Variants of an antibody Fv against NusA

The target was the probable transcription termination protein NusA from Halococcus morrhuae.

Target sequence: MRVTLSDTALRHIALFEDVTGASAVDCLVDDDRVCFLVATGEMSDAIGPDGTTVEQVEERLDKRVSLVENADTAELFVANALAPAVVHNVTISENASTVAYAEVDRADTGVAIGRDGETIETARRLAERQFDIDDIELA

Starting Fv, numbered sequentially along each chain: VH: EVQLVQSGAEVKKPGSSVKVSCKASGYTFSRYNIGWVRQAPGQGLEWMGYIMPSLGRTKYAQKFQGRVTITADESTTTAYMELSGLTSDDTAVYYCAREYQGSGFDYWGQGTTVTVSS VL: EIVLTQSPDFQSVTPKEKVTITCRASQHIGSWLHWYQQKPDQPPKLLIKYADKSISGVPSRFSGSGSGTDFTLTINGLEAEDAGTYYCQQSYEVPYTFGPGTKVDIK

This is the structural model for those sequences.
């Protein structure tokens, strides 16, 4: 699944890679926040010791930064996008539309939704872009 | 070993067009944008636009929109800038330069002098 | 479009002294600001990227600082070969823009 990156997304990715040494395969840029889809296995490089590397990215961009680890399967991808919420299982239904049903630990439903719904909306945007998933439902 | 080599100086009449070439070598051509920057005599630097060679995607400064066309040929690793409707205000040195997605223009061509006179 | 201004327009400096050049953006541009040196009859040369990141092969006497709207290029111990014109450039958004330049001469 190759997505089209805007010029703005490409510039943000280039800065992210220069600061962190990690690779990003997608980037969602909003006015006050940015989400990077980090290459599998490179999250610790992106975060850095005590989060200091991702903090440098936030300072340089003057935006809040969130990170999602990429995955090769839709199920793992959806679980990663809802981290740090505990996801027990993800089931993909492909009827009239493609919907991911994420079984989130009851204690973590609020974490999976995130502040003002930001986590679930970011997860939905990335899942649509990367796996052509139309929606994510918390079960 | 990265090199950008531009075509030679040109003298043009008002109303005509000029096409400047920029031959790139020493790196993977498709990984970098090629930007075009001009400098009128005694003046500062003016960004005209760029091309992403792998996508054929271009962006132009509004001042040049409609008069400039930037192209690239991956098989020859050469970028081109064509400016039409020339006036004496277009007399300048034209540079090509590469960048990695907004990280600064790290290598520049030698410049091509374009003189527009009647 | 983002306007960059530079100060001073010109300065004449004794060798070995410190040179400070400022660049101000008309809006916040984070750290998407780069510095170039241009000597007469030569193309510009990149000195500093992303406000403060060094470039391999550029002497360590050149440093950059700032973020947001106010940026500074510092030459700590001017050498004769540093005479030329210095430009800032933003890549925060298209169209990219350059500052008007600061000419540095040797006194």
């Amino acid at each position: 699944m190759r997505v089209t990156l805007s010029d703005t997304a490409l510039r943000h990715i280039a800065l992210f890679e220069d600061v962190t040494g990690a690779s990003a395969v997608d980037c969602l840029v909003d006015d006050d926040r940015v989400c990077f889809l980090v290459a599998t296995g490179e999250m610790s490089d992106a975060i850095g010791p005590d989060g200091t590397t991702v903090e440098q990215v936030e300072e340089r961009l003057d935006k809040r930064v969130s990170l999602v680890e990429n995955a090769d399967t839709a199920e793992l991808f959806v679980a990663n996008a809802l981290a740090p919420a505990v996801v027990h299982n993800v089931t993909i239904s492909e009827n009239a539309s493609t919907v991911a049903y994420a079984e989130v630990d009851r204690a973590d439903t609020g974490v999976a939704i995130g502040r003002d719904g930001e986590t679930i909306e970011t997860a939905r945007r990335l899942a649509e872009r990367q796996f052509d998933i139309d929606d994510i439902e918390l079960a | 070993e990265v090199q950008l080599v531009q075509s030679g100086a040109e003298v043009k009449k008002p109303g005509s067009s000029v096409k400047v070439s920029c031959k790139a070598s020493g790196y993977t051509f498709s990984r970098y944008n090629i930007g075009w920057v001009r400098q009128a005599p005694g003046q500062g630097l003016e960004w005209m636009g760029y091309i992403m060679p792998s996508l054929g995607r271009t962006k132009y400064a509004q001042k040049f929109q409609g008069r400039v066309t930037i192209t690239a040929d991956e098989s020859t690793t050469t970028a081109y800038m064509e400016l039409s409707g020339l006036t004496s205000d277009d007399t300048a040195v034209y540079y090509c330069a590469r960048e990695y997605q907004g990280s600064g223009f790290d290598y520049w061509g030698q410049g091509t002098t374009v003189t527009v006179s009647s | 479009e983002i306007v960059l201004t530079q100060s001073p327009d010109f300065q004449s400096v004794t060798p070995k002294e410190k040179v400070t050049i400022t660049c101000r953006a008309s809006q916040h541009i984070g750290s998407w600001l780069h510095w170039y040196q241009q000597k007469p009859d030569q193309p510009p040369k990149l000195l500093i990227k992303y406000a403060d990141k060094s470039i391999s092969g550029v002497p360590s006497r050149f440093s950059g600082s700032g973020s947001g709207t106010d940026f500074t290029l510092t030459i700590n111990g001017l050498e004769a070969e540093d005479a030329g014109t210095y430009y800032c450039q933003q890549s925060y958004e298209v169209p990219y823009t350059f500052g008007p330049g600061t000419k540095v001469d040797i006194k």

All structures and effects were computed by modelling and comparing complexes, and none was measured.

The first trial, light W32P, was expected to hurt greatly relative to the starting design, which served as the initial reference. In CDR-L1, light W32 had rested against the helical target residues H12, L15 and L61, whereas the proline variant could not be placed reliably on the target. Proline removes the aromatic surface and constrains the backbone, and either change may have been responsible.

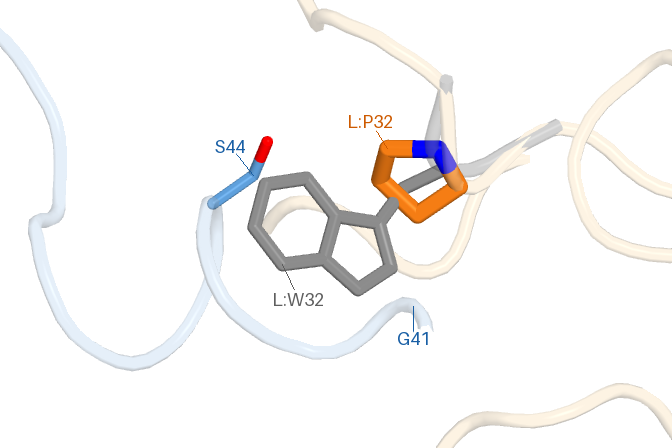
Light W32P near target G41 and S44, with the old binder overlaid on the new pose, the old side chain gray, the new one orange and target residues blue. Here and below, any dashes link polar atoms that lie close in one sampled model; the description keeps to bonds found in a majority of the models.

Light G30D, in the second trial, was also expected to hurt severely. This CDR-L1 glycine had only grazed target R60, and with aspartate no dependable complex emerged. An acid might seem a natural partner for arginine, but the loop may have needed the small size or backbone freedom of glycine.

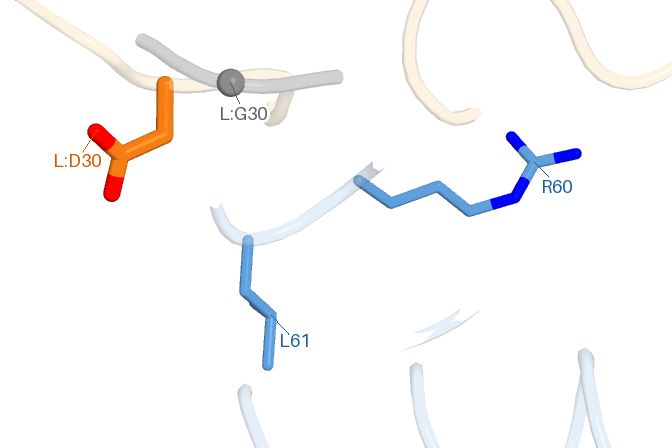
Light G30D with target R60 and L61.

In the third trial, light Y96F was expected to make little difference, and it was not kept. The CDR-L3 tyrosine had been in marginal contact with target R11, against which phenylalanine packed more fully. Heavy Q101 gained contact with target A14, and light H28 packed against and hydrogen-bonded to target D62, while heavy K59 lost its packing on target D7. The hydroxyl appeared dispensable, and the added contacts brought no net benefit.

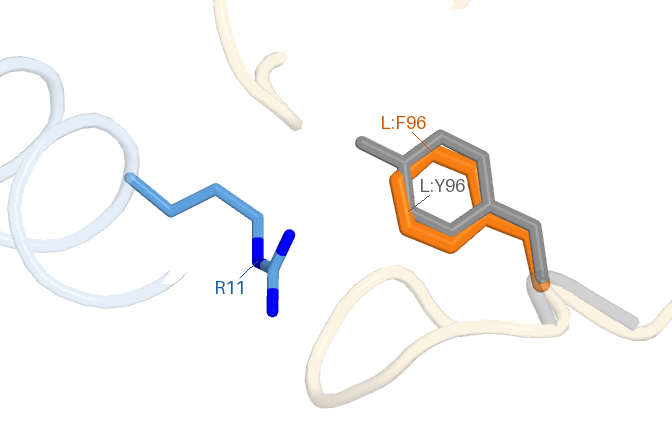
Light Y96F with target R11.

The fourth trial introduced light W32Y, which was expected to help greatly and gave the new reference. Tyrosine preserved the packing of tryptophan against target H12, L15 and L61 and added hydrogen bonds to target H12 and the backbone of target R11. Light Y96 also settled against that arginine. A ring tipped with a hydroxyl probably suited this patch, where leucines lay beside polar groups.

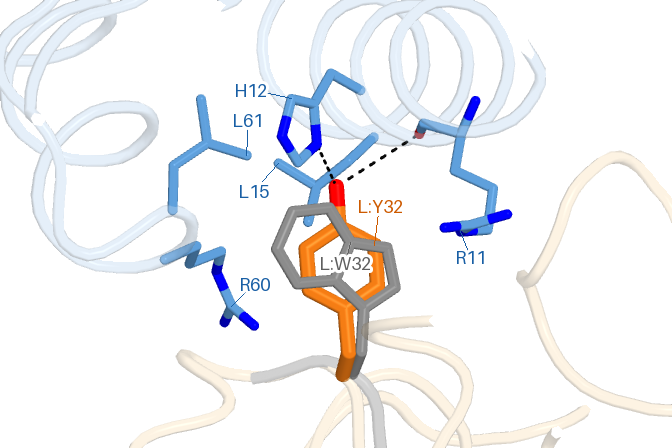
Light W32Y with target R11, H12, L15, R60 and L61.

Light G30N, the fifth trial, was expected to hurt badly. Glycine had lightly contacted target R60 and D62, but the asparagine variant had no credible docked position. Since asparagine is neutral, charge alone was unlikely to explain the earlier result with aspartate.

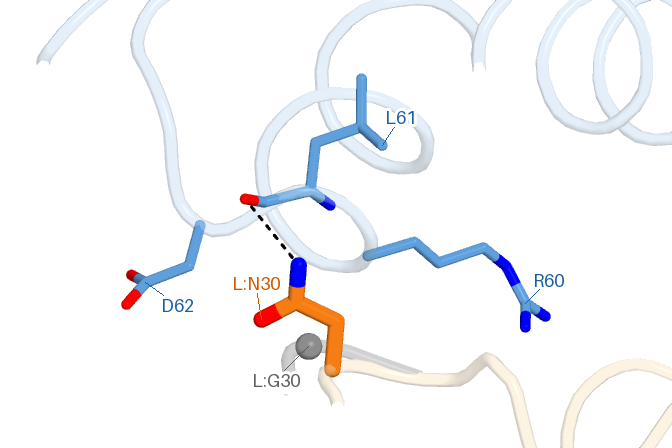
Light G30N with target R60, L61 and D62.

The sixth trial, light S91W, was expected to hurt greatly. This CDR-L3 serine had hydrogen-bonded through its backbone to target R11, and the mutation left the arrangement of the complex uncertain. Although a backbone bond requires no particular side chain, a bulky indole may have prevented the necessary close approach.

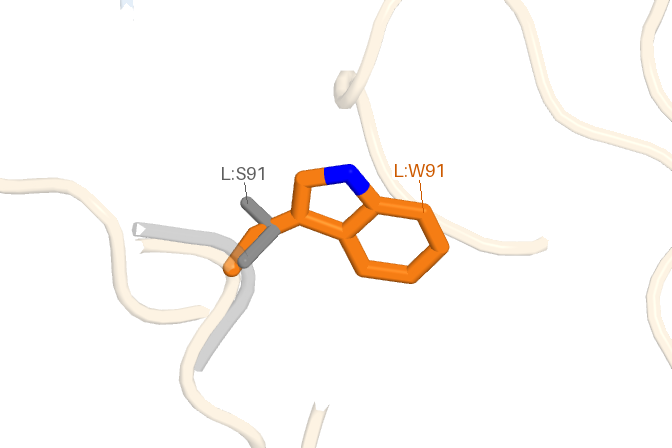
Light S91W, with the old binder overlaid on the new pose.

In the seventh trial, light Y50V + light V94R was expected to hurt severely. Light Y50 in CDR-L2 had packed against target L15 and D18 and made a backbone hydrogen bond to target R60, while light V94 in CDR-L3 had just reached target R11. The variant could not be positioned with confidence. Losing the ring and bringing two arginines together were both plausible causes, which this trial could not separate.

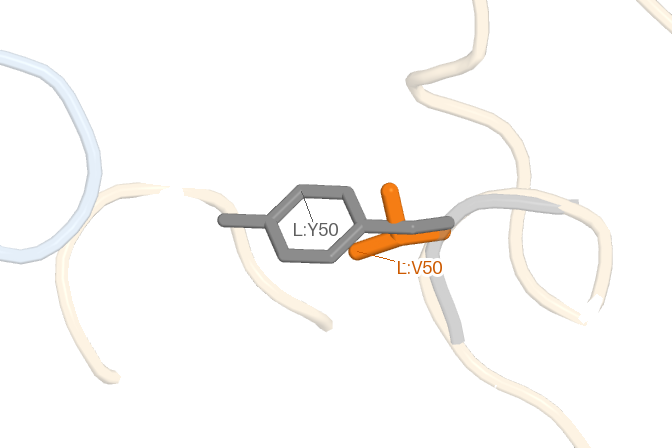
Light Y50V, with the old binder overlaid on the new pose.

Heavy R57Y + light V94D, the eighth trial, was expected to hurt. In CDR-H2, heavy R57 had formed a salt bridge with target D7 and a hydrogen bond to the backbone of target L5. Tyrosine replaced these with packing and a hydrogen bond to D7. Light D94 formed a salt bridge with target R11, which valine had scarcely contacted, but lay near the like charge of target D7. Heavy M52 and K59 also lost their packing on target D7, and light Y92 its backbone bond to target R11. These costs apparently outweighed the new bridge, though neither mutation could be blamed alone.

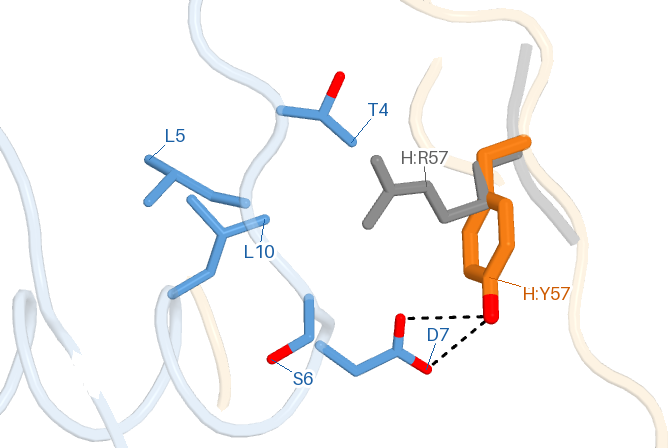
Heavy R57Y with target T4, L5, S6, D7 and L10.

The ninth trial tested light G30S, which was expected to hurt greatly. Where glycine had skirted target R60 and D62, serine yielded no trustworthy complex. That even a small side chain fared so poorly strengthened the inference that this loop depended on glycine.

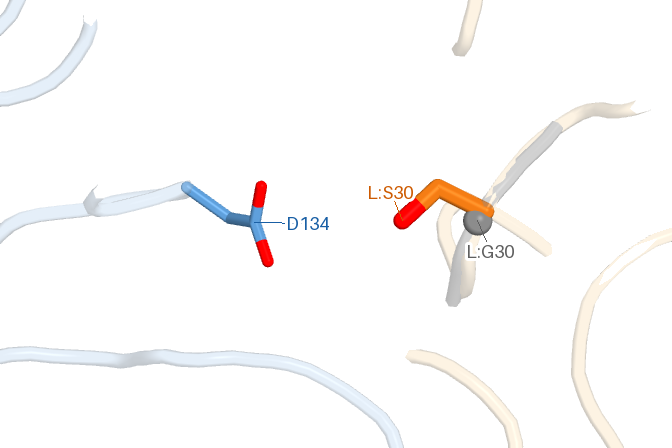
Light G30S near target D134, with the old binder overlaid on the new pose.

In the tenth trial, heavy M52I + light V94T was expected to help, and both mutations entered the reference. In CDR-H2, isoleucine only brushed target D7 and L10, against which methionine had packed, while threonine remained as peripheral to target R11 as valine had been. Heavy Y50, however, gained packing on target D7 and a hydrogen bond to target R11. The benefit may therefore have been indirect, and could not be assigned to either mutation.

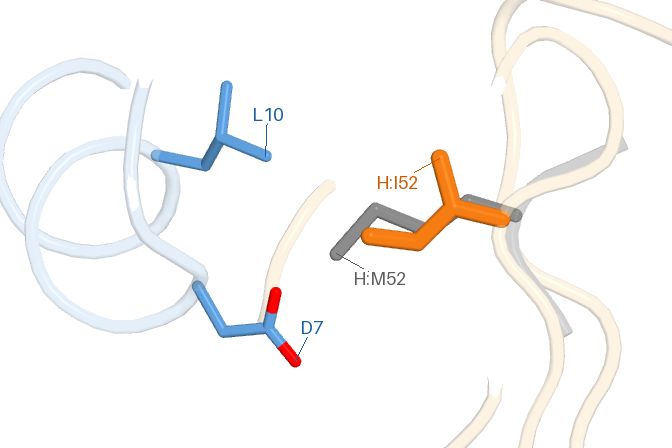
Heavy M52I with target D7 and L10.

Heavy Q101E, the eleventh trial, was expected to hurt badly. The CDR-H3 glutamine had lain against target L10, and the glutamate variant found no reliable placement. As the two side chains are similar in shape, the likely cost was a negative charge beside a hydrophobic residue.

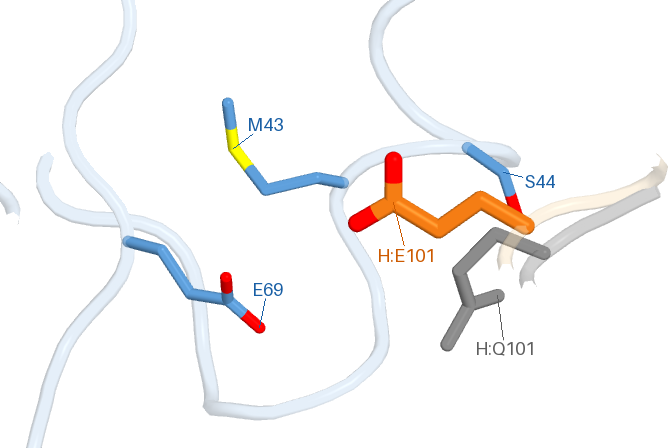
Heavy Q101E near target M43, S44 and E69, with the old binder overlaid on the new pose.

The twelfth trial, light H28R, was expected to help slightly, and the mutation joined the reference. Histidine in CDR-L1 had hardly reached D62, in a target loop, whereas the longer, positively charged arginine formed a salt bridge with it. Exposure to solvent may have limited the gain.

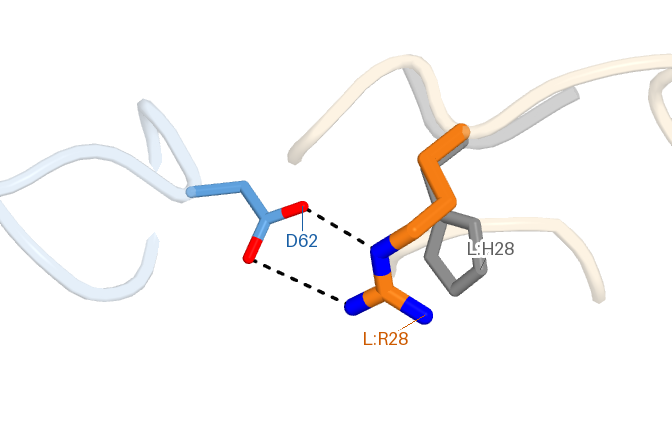
Light H28R with target D62.

In the thirteenth trial, light S31E was expected to hurt. Glutamate kept the packing and backbone-to-backbone hydrogen bond that this CDR-L1 serine had made with target R60, and added a salt bridge to it. However, light Y50 lost its backbone bond to that arginine, and light K53 its packing on target D18. The new pairing seemed to disturb more useful neighbouring contacts.

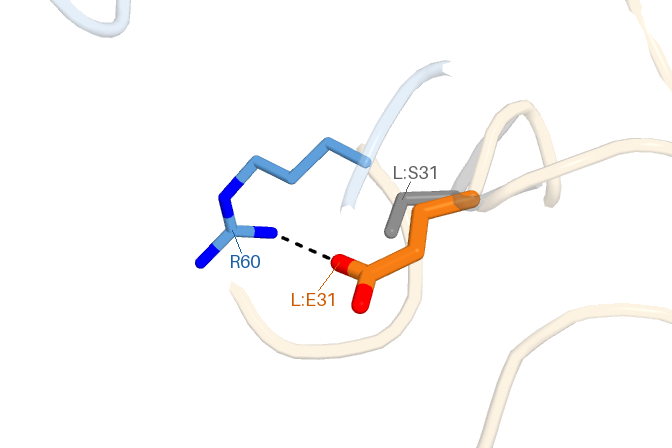
Light S31E with target R60.

Heavy I52K, the fourteenth trial, was expected to hurt severely. Isoleucine had made glancing contact with target D7 and L10, and with lysine no convincing complex was obtained. Despite the nearby target aspartate, another positive charge may have been poorly accommodated beside heavy R57 and K59.

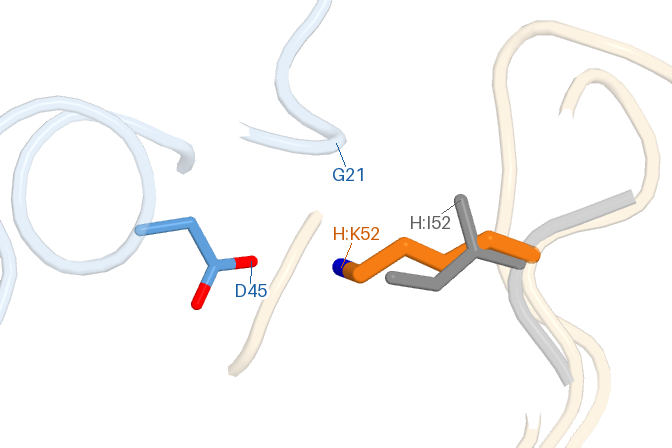
Heavy I52K near target G21 and D45, with the old binder overlaid on the new pose.

The best design thus carried heavy M52I + light H28R + light W32Y + light V94T. Together these mutations were expected to help greatly relative to the start, and the interface was predicted with confidence.

Final Fv: VH: EVQLVQSGAEVKKPGSSVKVSCKASGYTFSRYNIGWVRQAPGQGLEWMGYIIPSLGRTKYAQKFQGRVTITADESTTTAYMELSGLTSDDTAVYYCAREYQGSGFDYWGQGTTVTVSS VL: EIVLTQSPDFQSVTPKEKVTITCRASQRIGSYLHWYQQKPDQPPKLLIKYADKSISGVPSRFSGSGSGTDFTLTINGLEAEDAGTYYCQQSYETPYTFGPGTKVDIK

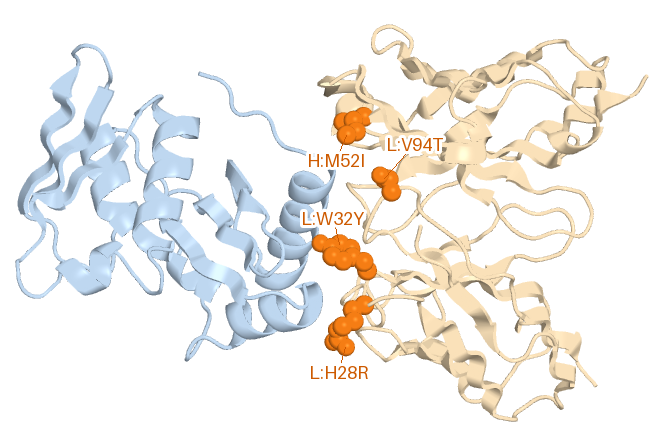
The final complex, with the target pale blue, the binder pale orange and side chains that differ from the start as orange spheres.

Overall, the predictions favored aromatic packing on the target helices, surrounded by complementary charges. The clearest gain came from tyrosine at light 32, which combined hydrogen bonding with packing across target R11, H12, L15 and L61. Light Y50 covered target L15 and D18, heavy Y100 met target A14, and neutral heavy Q101 lay against target L10. Among the target's acids, D7 was held by heavy Y50, R57 and K59, D18 by light K49 and K53, and D62 by light R28. Target R60 paired with light D52 and the backbone of light S31, while target R11 met the backbones of light S91 and Y92 and an aromatic ring at light 96.

The predictions also favored keeping glycine at light 30, serine at light 31 and 91, and a nonpolar residue at heavy 52. They argued against proline at light 32, bulk at light 91, lysine at heavy 52, and glutamate at heavy 101 or light 31. Replacing light Y50 or heavy R57 and placing a charge at light 94 were disfavored less certainly, having been tested only in pairs.